# Editing a nanobody against a DUF982 domain protein

The target is a DUF982 domain-containing protein from the Rhizobium/Agrobacterium group: MTDEKPWKRPLTIAIGSVKYVVKSARDAAWLLADKWPVLTGDAFVRALKACAAVMEGKRGGGHARQALIAAARDANLQIEG

The starting binder is a nanobody (VHH): DVQLVESGGGLVQPGGSLRLSCAASGRTSDTIIMGWFRQAPGKEREFVVAIIVDVPFSDAVSLEGRFTISRDNAKNTVYLQINSLRPEDTAVYYCASRRRGPDGSLPPPESYPYWGQGTLVTVSS

Folding the sequences together gives this model.
Amino acid sequence: MTDEKPWKRPLTIAIGSVKYVVKSARDAAWLLADKWPVLTGDAFVRALKACAAVMEGKRGGGHARQALIAAARDANLQIEG
Amino acid sequence: DVQLVESGGGLVQPGGSLRLSCAASGRTSDTIIMGWFRQAPGKEREFVVAIIVDVPFSDAVSLEGRFTISRDNAKNTVYLQINSLRPEDTAVYYCASRRRGPDGSLPPPESYPYWGQGTLVTVSS
């Protein structure tokens, strides 16, 4: 499995009482799968697809980072970074 | 609890195609994340591809895009389409699932609590 490069600027996303540090598309995919408050909606699905595209080498890591920010905003989650 | 039943294995020629099925029953919340693994003779079980909700995740470089996962939520069934089959694809293919909760590393098989019995794919040499 080819690991994508860590993001230069990690994100911190608060879900419930826990803050999660996201450093890559792989981290983002797992956060979306395991902790996200919703498993539906266009922003959520686009974030998963963006993560998959980055992990397959089809897009740069910033693509997944931006999509995750959009999904977090759509879910009314606090973001730092 | 979840029960997983694979089917669709068999003997195929090199360059052929095969579609495996994995029917899931039980708690659907435990099937949000499903994956396919394979174990070739004398080898350790290895990750092939996973699906999270309806989005596939794979290492496209190592599998050359020959393996495609999909899901039919109405049937609670996950499929693995294998194209351009090669003798080195000969293996028992296992379906696995895990529930949402504590993070586990993809693709390690130890992070999946539920497994099917496997279906054998043989590619003639």
């Amino acid at each position: 499995m080819t690991d994508e490069k860590p993001w230069k600027r990690p994100l911190t996303i608060a879900i419930g009482s826990v803050k999660y540090v996201v450093k890559s598309a792989r981290d983002a995919a797992w956060l979306l799968a395991d902790k996200w408050p919703v498993l539906t909606g266009d922003a959520f699905v686009r974030a998963l697809k963006a993560c998959a595209a980055v992990m397959e080498g089809k897009r740069g890591g910033g693509h997944a980072r931006q999509a995750l920010i959009a999904a977090a905003r759509d879910a009314n989650l606090q973001i730092e970074g | 609890d979840v029960q997983l039943v694979e089917s669709g294995g068999g003997l195929v020629q090199p360059g052929g195609s095969l579609r495996l099925s994995c029917a899931a029953s039980g708690r659907t919340s435990d099937t949000i994340i499903m994956g396919w693994f394979r174990q070739a003779p004398g080898k350790e079980r290895e990750f092939v591809v996973a699906i999270i909700v309806d989005v596939p995740f794979s290492d496209a470089v190592s599998l050359e895009g020959r393996f495609t996962i999909s899901r039919d939520n109405a049937k609670n069934t996950v499929y693995l389409q294998i194209n351009s089959l090669r003798p080195e694809d000969t293996a028992v293919y296992y379906c696995a699932s895990r529930r949402r909760g504590p993070d586990g590393s993809l693709p390690p098989p130890e992070s999946y609590p539920y497994w099917g019995q496997g279906t054998l794919v043989t590619v003639s040499s």

The site is a mostly helical face of the target. The binder's CDR2 covers a hydrophobic patch that includes target A29, F44, L48, C51, A52 and M55, while CDR3 lies across target W30, D34 and K35.

All structures and binding outcomes here are computed predictions, with no assay behind them. Numbering is sequential along each chain and follows no antibody scheme. Edits are always in the binder, and each mutant is compared with the template, the best design so far.

## 1. I32S+I52L+R100K+D103S

The predicted interface is worse than the template's. No reliable pose emerges, so the cause is uncertain. Serine gives up the nonpolar surface that binder I32 offers target L39, and lysine may not reproduce binder R100's hydrogen bonds to the backbone of target A33 and W36.

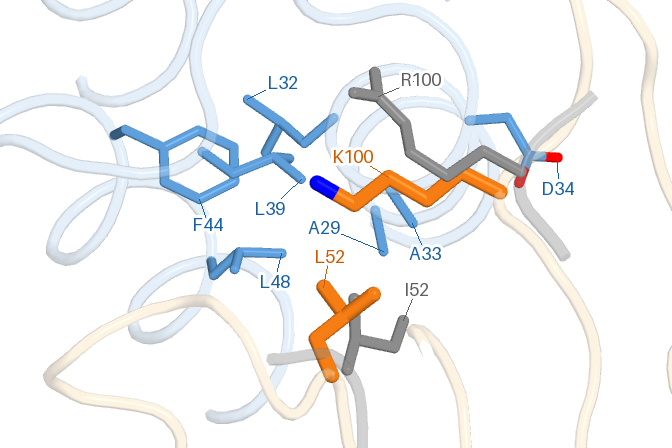
R100K and I52L, laid onto the earlier pose near target A33, D34, L39 and L48, with old side chains gray, new ones orange and target residues blue. Dashes in these pictures mark polar contacts in a single prediction; only those that persist from model to model count as bonds in the text.

## 2. F57W+L106I

This pair probably impairs binding severely. Binder F57 sits among target A29, L48, C51, A52 and M55, and binder L106 rests against target W30. The mutant cannot be placed with confidence, perhaps because tryptophan is too large for the F57 pocket.

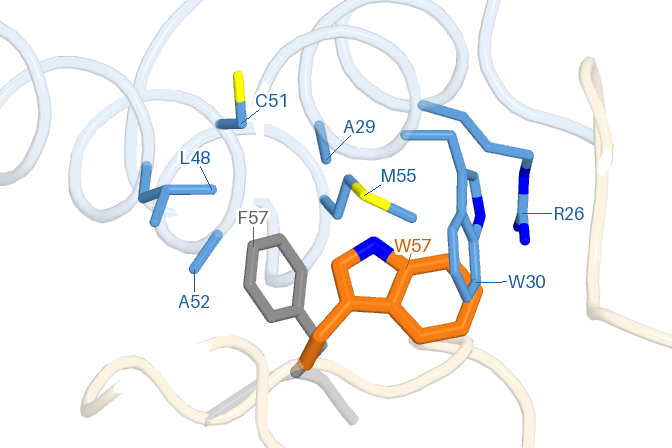
F57W among target A29, L48, C51, A52 and M55.

## 3. S58Y+S105D

Adding these edits is predicted to tighten binding, and the mutant becomes the template. Binder position 58 trades a hydrogen bond to target E56 for a glancing contact, and binder D105 only brushes target K35. The gain may lie elsewhere in CDR3, where the P102 backbone now hydrogen-bonds to target K35 and L106 reaches target Y20 and K35.

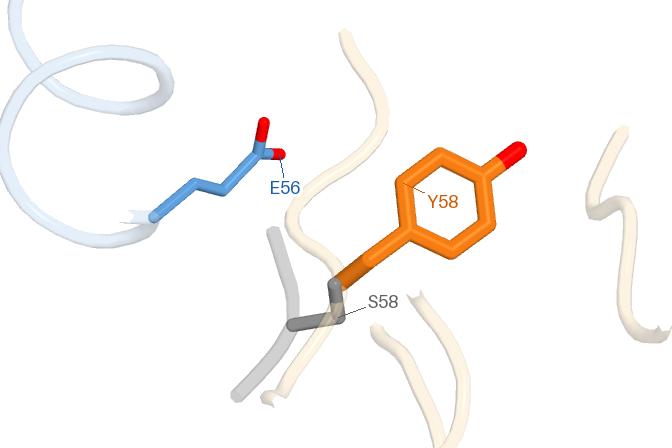
S58Y beside target E56.

## 4. R98L+R100F+L106H+P107K

With these edits, the template is expected to remain much the better binder. The mutant has no dependable pose. It removes both binder R98, which forms a salt bridge with target D34, and the backbone-binding R100. Hydrophobic side chains can replace neither interaction, though the other two edits may also contribute.

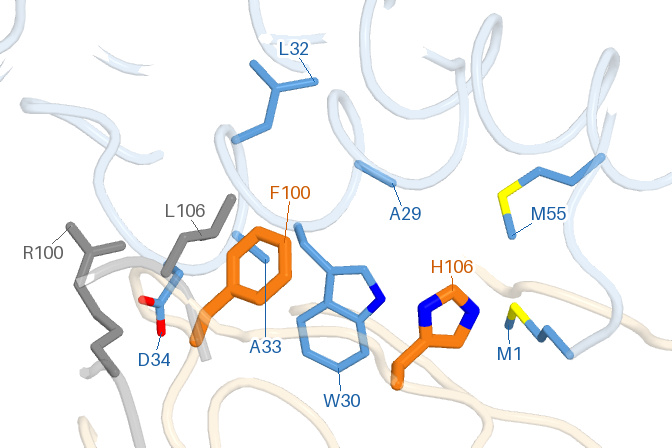
R100F and L106H, laid onto the earlier pose near target W30, A33 and D34.

## 5. Y58G+Y112F

The computed verdict is essentially no change in binding, so the template stays. Binder G58 makes no lasting target contact. Binder F112 leans more firmly on target W30, while binder L106 leaves it and binder V53 leaves target L48. The tyrosine at 58 seems dispensable, unless F112 compensates for it.

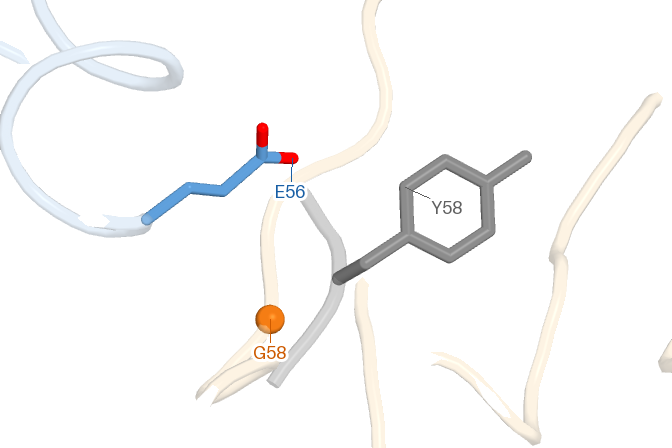
Y58G beside target E56.

## 6. I32E+P56L

The modelled interface is far worse than the template's, and the pose is unresolved. Glutamate puts a charge where CDR1 meets hydrophobic target L39, a plausible penalty. Binder P56 only grazes target A52 and E56, but leucine could crowd that helix.

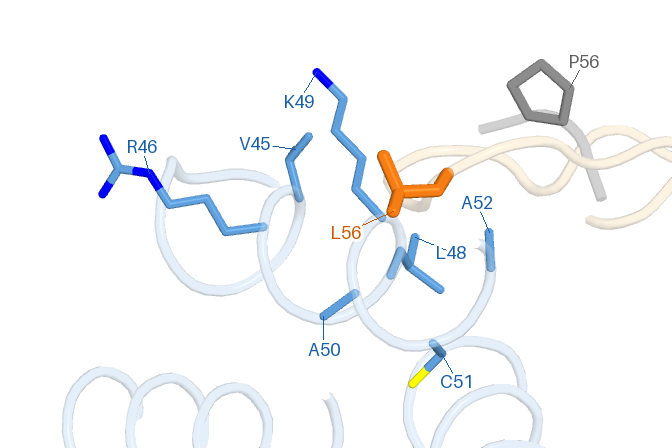
P56L, laid onto the earlier pose near target L48, K49 and A52.

## 7. I52V+R98S+G101N+P102L

These edits are predicted to impair binding greatly, leaving no trustworthy pose. Valine offers less side chain to target A33 and L48, and serine cannot keep the salt bridge to target D34. Replacing binder G101 and P102 may also reshape a turn whose backbone hydrogen-bonds to target D34 and K35.

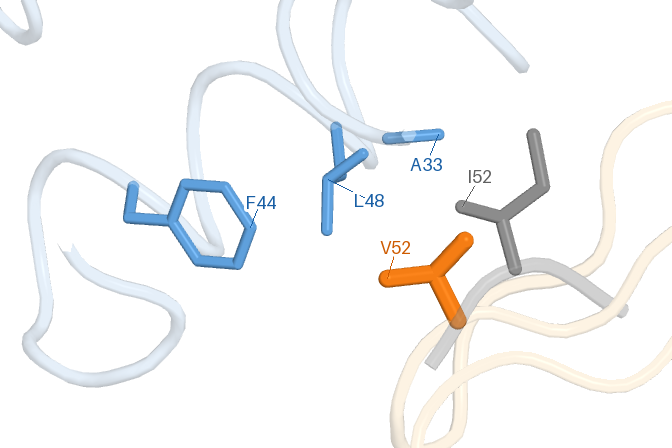
I52V near target A33, F44 and L48.

## 8. V53P+Y58R+R99N+L106F

Adding this set should make predicted binding much weaker. Binder V53 contacts target F44 and L48, and proline could distort CDR2 there. Phenylalanine may overfill binder L106's space among target Y20, W30, L31 and K35. Without a credible pose, these possibilities cannot be separated.

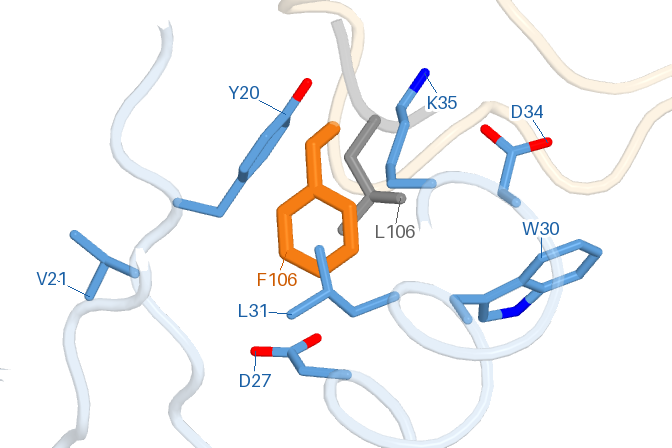
L106F near target Y20, W30, L31 and K35.

## 9. V55A+L106F

The template is expected to outperform this mutant by a wide margin. The pose is again uncertain with L106F present, which casts suspicion on the ring. However, alanine also strips away much of the side chain that binder V55 lays against target L48 and K49.

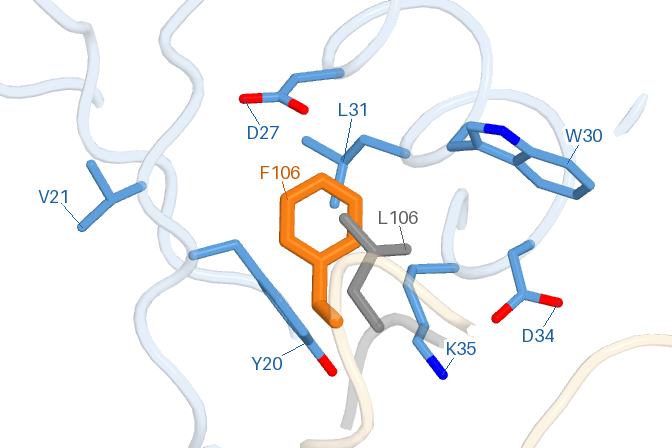
L106F among target Y20, D27, W30, L31 and K35.

## 10. D103G+P107L

The computed verdict for binding is improvement, and this mutant becomes the template. The pose shifts. Binder G103 hydrogen-bonds through its backbone to target D34, and losing an acid near that acidic residue plausibly helps. Position 107 moves from target D34 to nonpolar contact with target M1 and R26.

Binder D105 gains a salt bridge to target R26, and binder D59 and G101 gain hydrogen bonds to the backbone of target M1 and D34, respectively. These gains apparently outweigh lost packing at binder I33 and V53.

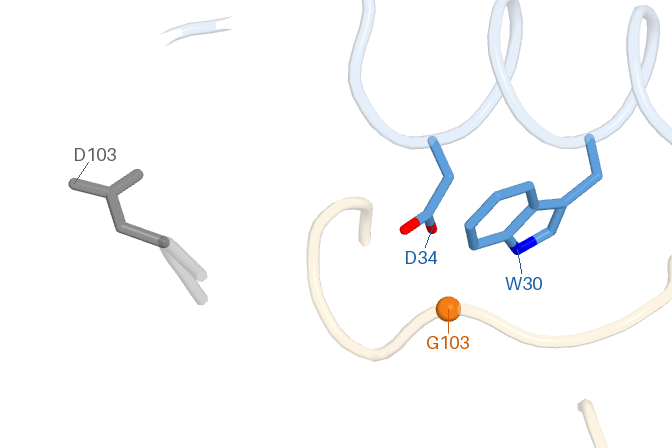
D103G near target W30 and D34, with the old binder laid onto the new pose.

## 11. I32V+I52L

The predicted interface falls far below the template's, with no convincing pose. Both edits look conservative. Valine shortens the side chain facing target L39, while leucine moves the branch point of the one against target A33 and L48, where shape may matter as much as hydrophobicity.

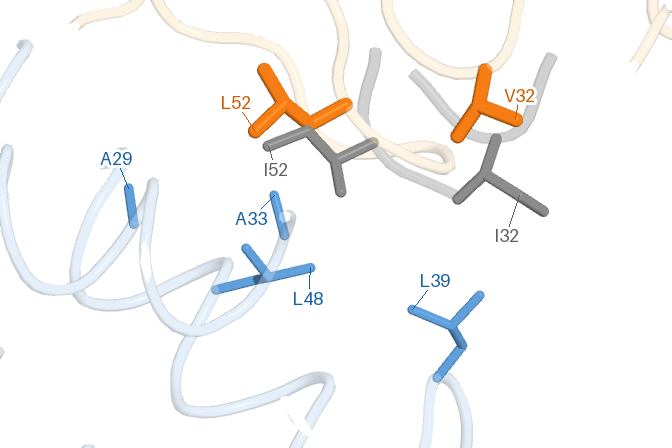
I52L and I32V near target A29, A33, L39 and L48.

## 12. V53F+D59H

This pair probably impairs binding, according to the prediction. Binder F53 engages target L39 and F44 more fully than valine does, but binder I32 loses L39. Binder H59 drops the hydrogen bond to target M1, and framework F47 and A60 lose target M1 and E56, respectively. New contacts, including some with target W30, evidently do not compensate.

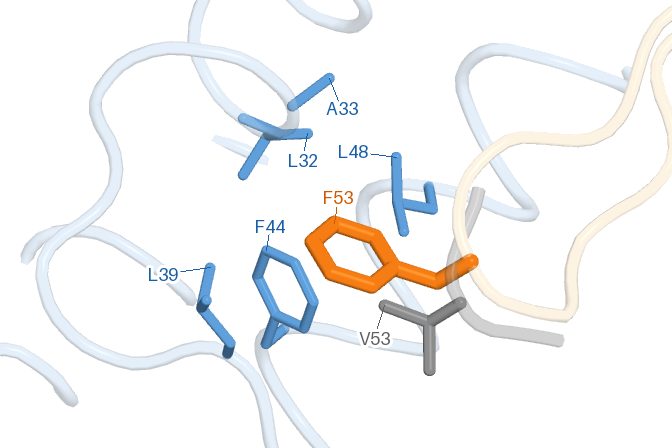
V53F near target L39, F44 and L48.

## 13. D59S+R100G

These edits are expected to make binding much weaker, and the mutant finds no clear pose. Both replace side chains that hydrogen-bond to the target backbone: binder D59 at target M1, and binder R100 at target A33 and W36. Glycine also forfeits the arginine's packing against target D34 and L39.

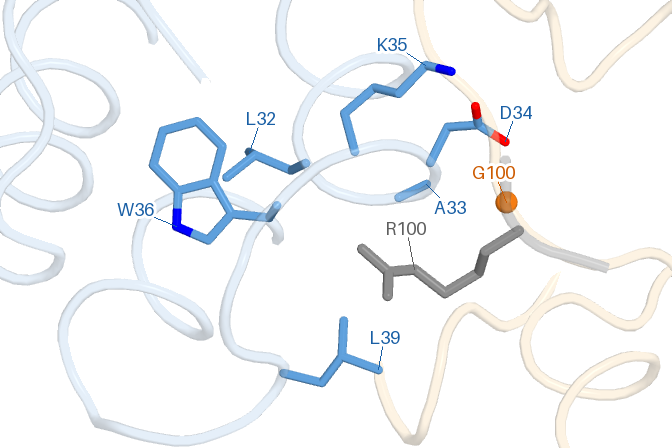
R100G, laid onto the earlier pose near target A33, D34, W36 and L39.

## 14. I32V+V53K+P56A+L106I

This mutant is predicted to outperform the template, and replaces it. Binder K53 lies against target L39 and L48, presumably using its long aliphatic stem, while position 32 switches from target L39 to A33. Binder I106 contacts target W30 and M55, where leucine only skimmed target A29. Binder A56 stays peripheral, and binder G101 loses its hydrogen bonds to target D34.

No single edit can take the credit. Still, I32V and L106I are tolerated here, which points toward I52L in mutant 11 and F57W in mutant 2 as the likelier liabilities.

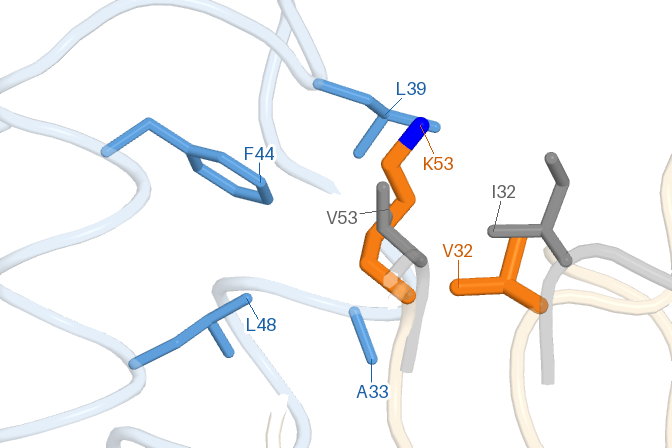
V53K and I32V near target A33, L39, F44 and L48.

## 15. A56V+F57W+G103S+L107D

The computed verdict for binding is severe impairment, with no settled pose. Tryptophan may again crowd the F57 pocket. Serine could also restrict the backbone that reaches target D34, and aspartate removes binder L107's nonpolar contact with target M1 and R26.

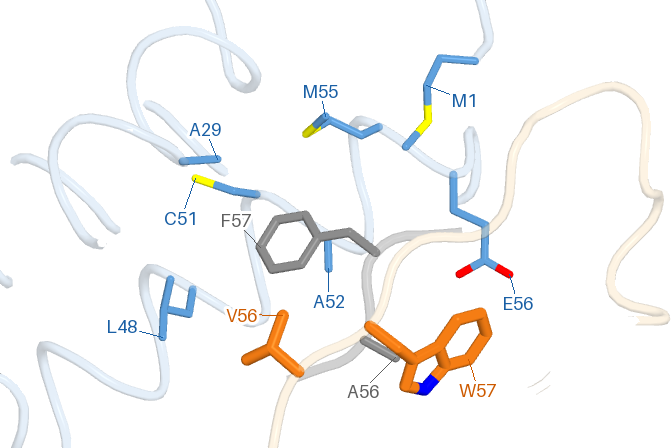
F57W and A56V, laid onto the earlier pose near target L48, A52, M55 and E56.

## 16. F57I+D59F

The modelled interface is much poorer than the template's, and its geometry is uncertain. Isoleucine is hydrophobic but probably cannot fill the pocket between target A29, L48 and M55 as a flat ring does. Phenylalanine at 59 has no side-chain acceptor for the target M1 backbone.

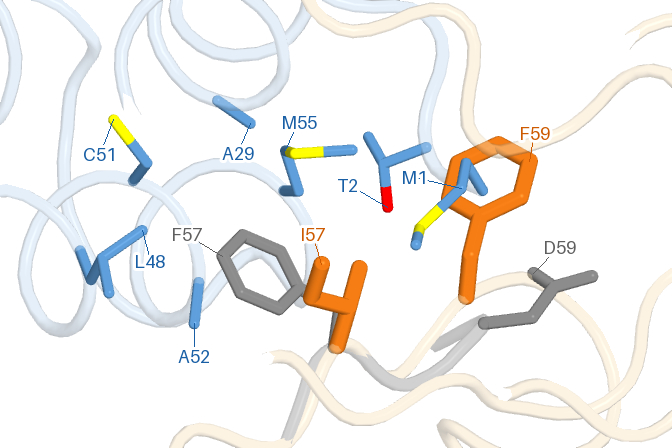
F57I and D59F, laid onto the earlier pose near target M1, A29, L48 and M55.

## 17. I52L+P102T

This pair is predicted to impair binding heavily. Binder L52 still contacts target A33 and L48, and the backbones of binder T102 and G101 gain hydrogen bonds to target D34. Meanwhile, binder I33 loses target A33, K53 loses target L48 and R100 loses target D34. These changes do not fully explain so large a drop, but all three mutants carrying I52L fare badly, suggesting that leucine unsettles its neighbors.

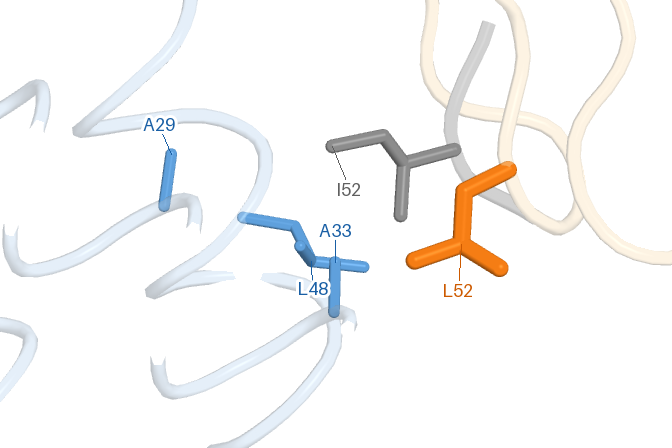
I52L near target A29, A33 and L48.

## 18. F57I+D59M+R100T+G101W

Adding these edits is expected to weaken binding sharply, and no reliable pose remains. The binder gives up its ring in the hydrophobic pocket and two side chains that hydrogen-bond to the target backbone. A bulky tryptophan also enters the turn beside target K35. Any of these could be responsible.

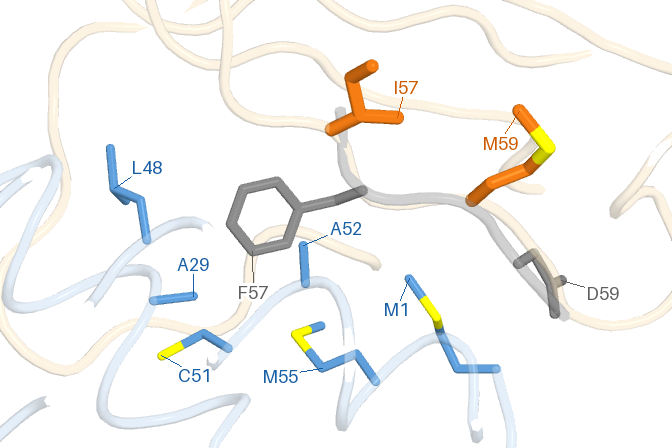
F57I and D59M, laid onto the earlier pose near target M1, A29, L48 and M55.

## The best design

Mutant 14 is the best overall, carrying I32V+V53K+P56A+S58Y+D103G+S105D+L106I+P107L. It has a confidently modelled interface and is predicted to bind far better than the starting nanobody.

Its sequence is: DVQLVESGGGLVQPGGSLRLSCAASGRTSDTVIMGWFRQAPGKEREFVVAIIKDVAFYDAVSLEGRFTISRDNAKNTVYLQINSLRPEDTAVYYCASRRRGPGGDILPPESYPYWGQGTLVTVSS

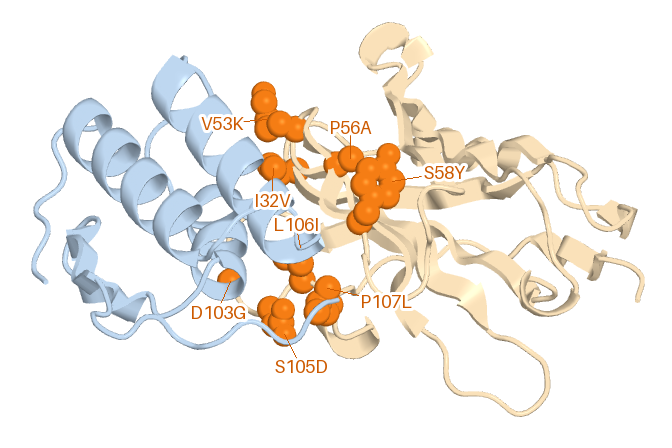
The final complex, with the target pale blue, the binder pale orange and side chains that differ from the start as orange spheres.

## What the target wants

The predictions favor a closely fitted hydrophobic CDR2: F57 in the pocket formed by target A29, L48, C51, A52 and M55, I52 against target A33 and L48, and V55 against target L48 and K49. Binder positions 32 and 53 allow some variation, with valine and lysine working in combination, and position 58 seems permissive.

Around that core, they favor specific polar partners. Binder R98 pairs with target D34, D105 with target R26, R100 with the backbone of target A33 and W36, and D59 with the backbone of target M1. Glycines at 101 and 103 offer backbone hydrogen bonds to target K35 and D34. Aliphatic I106 covers target W30 and M55, and L107 covers target M1 and R26.

The predictions disfavor resizing F57, replacing I52 even with leucine, removing R98, R100 or D59, and placing a ring at 106 or an acid at 32. Every edit was tested alongside others, so these single-position preferences remain inferences.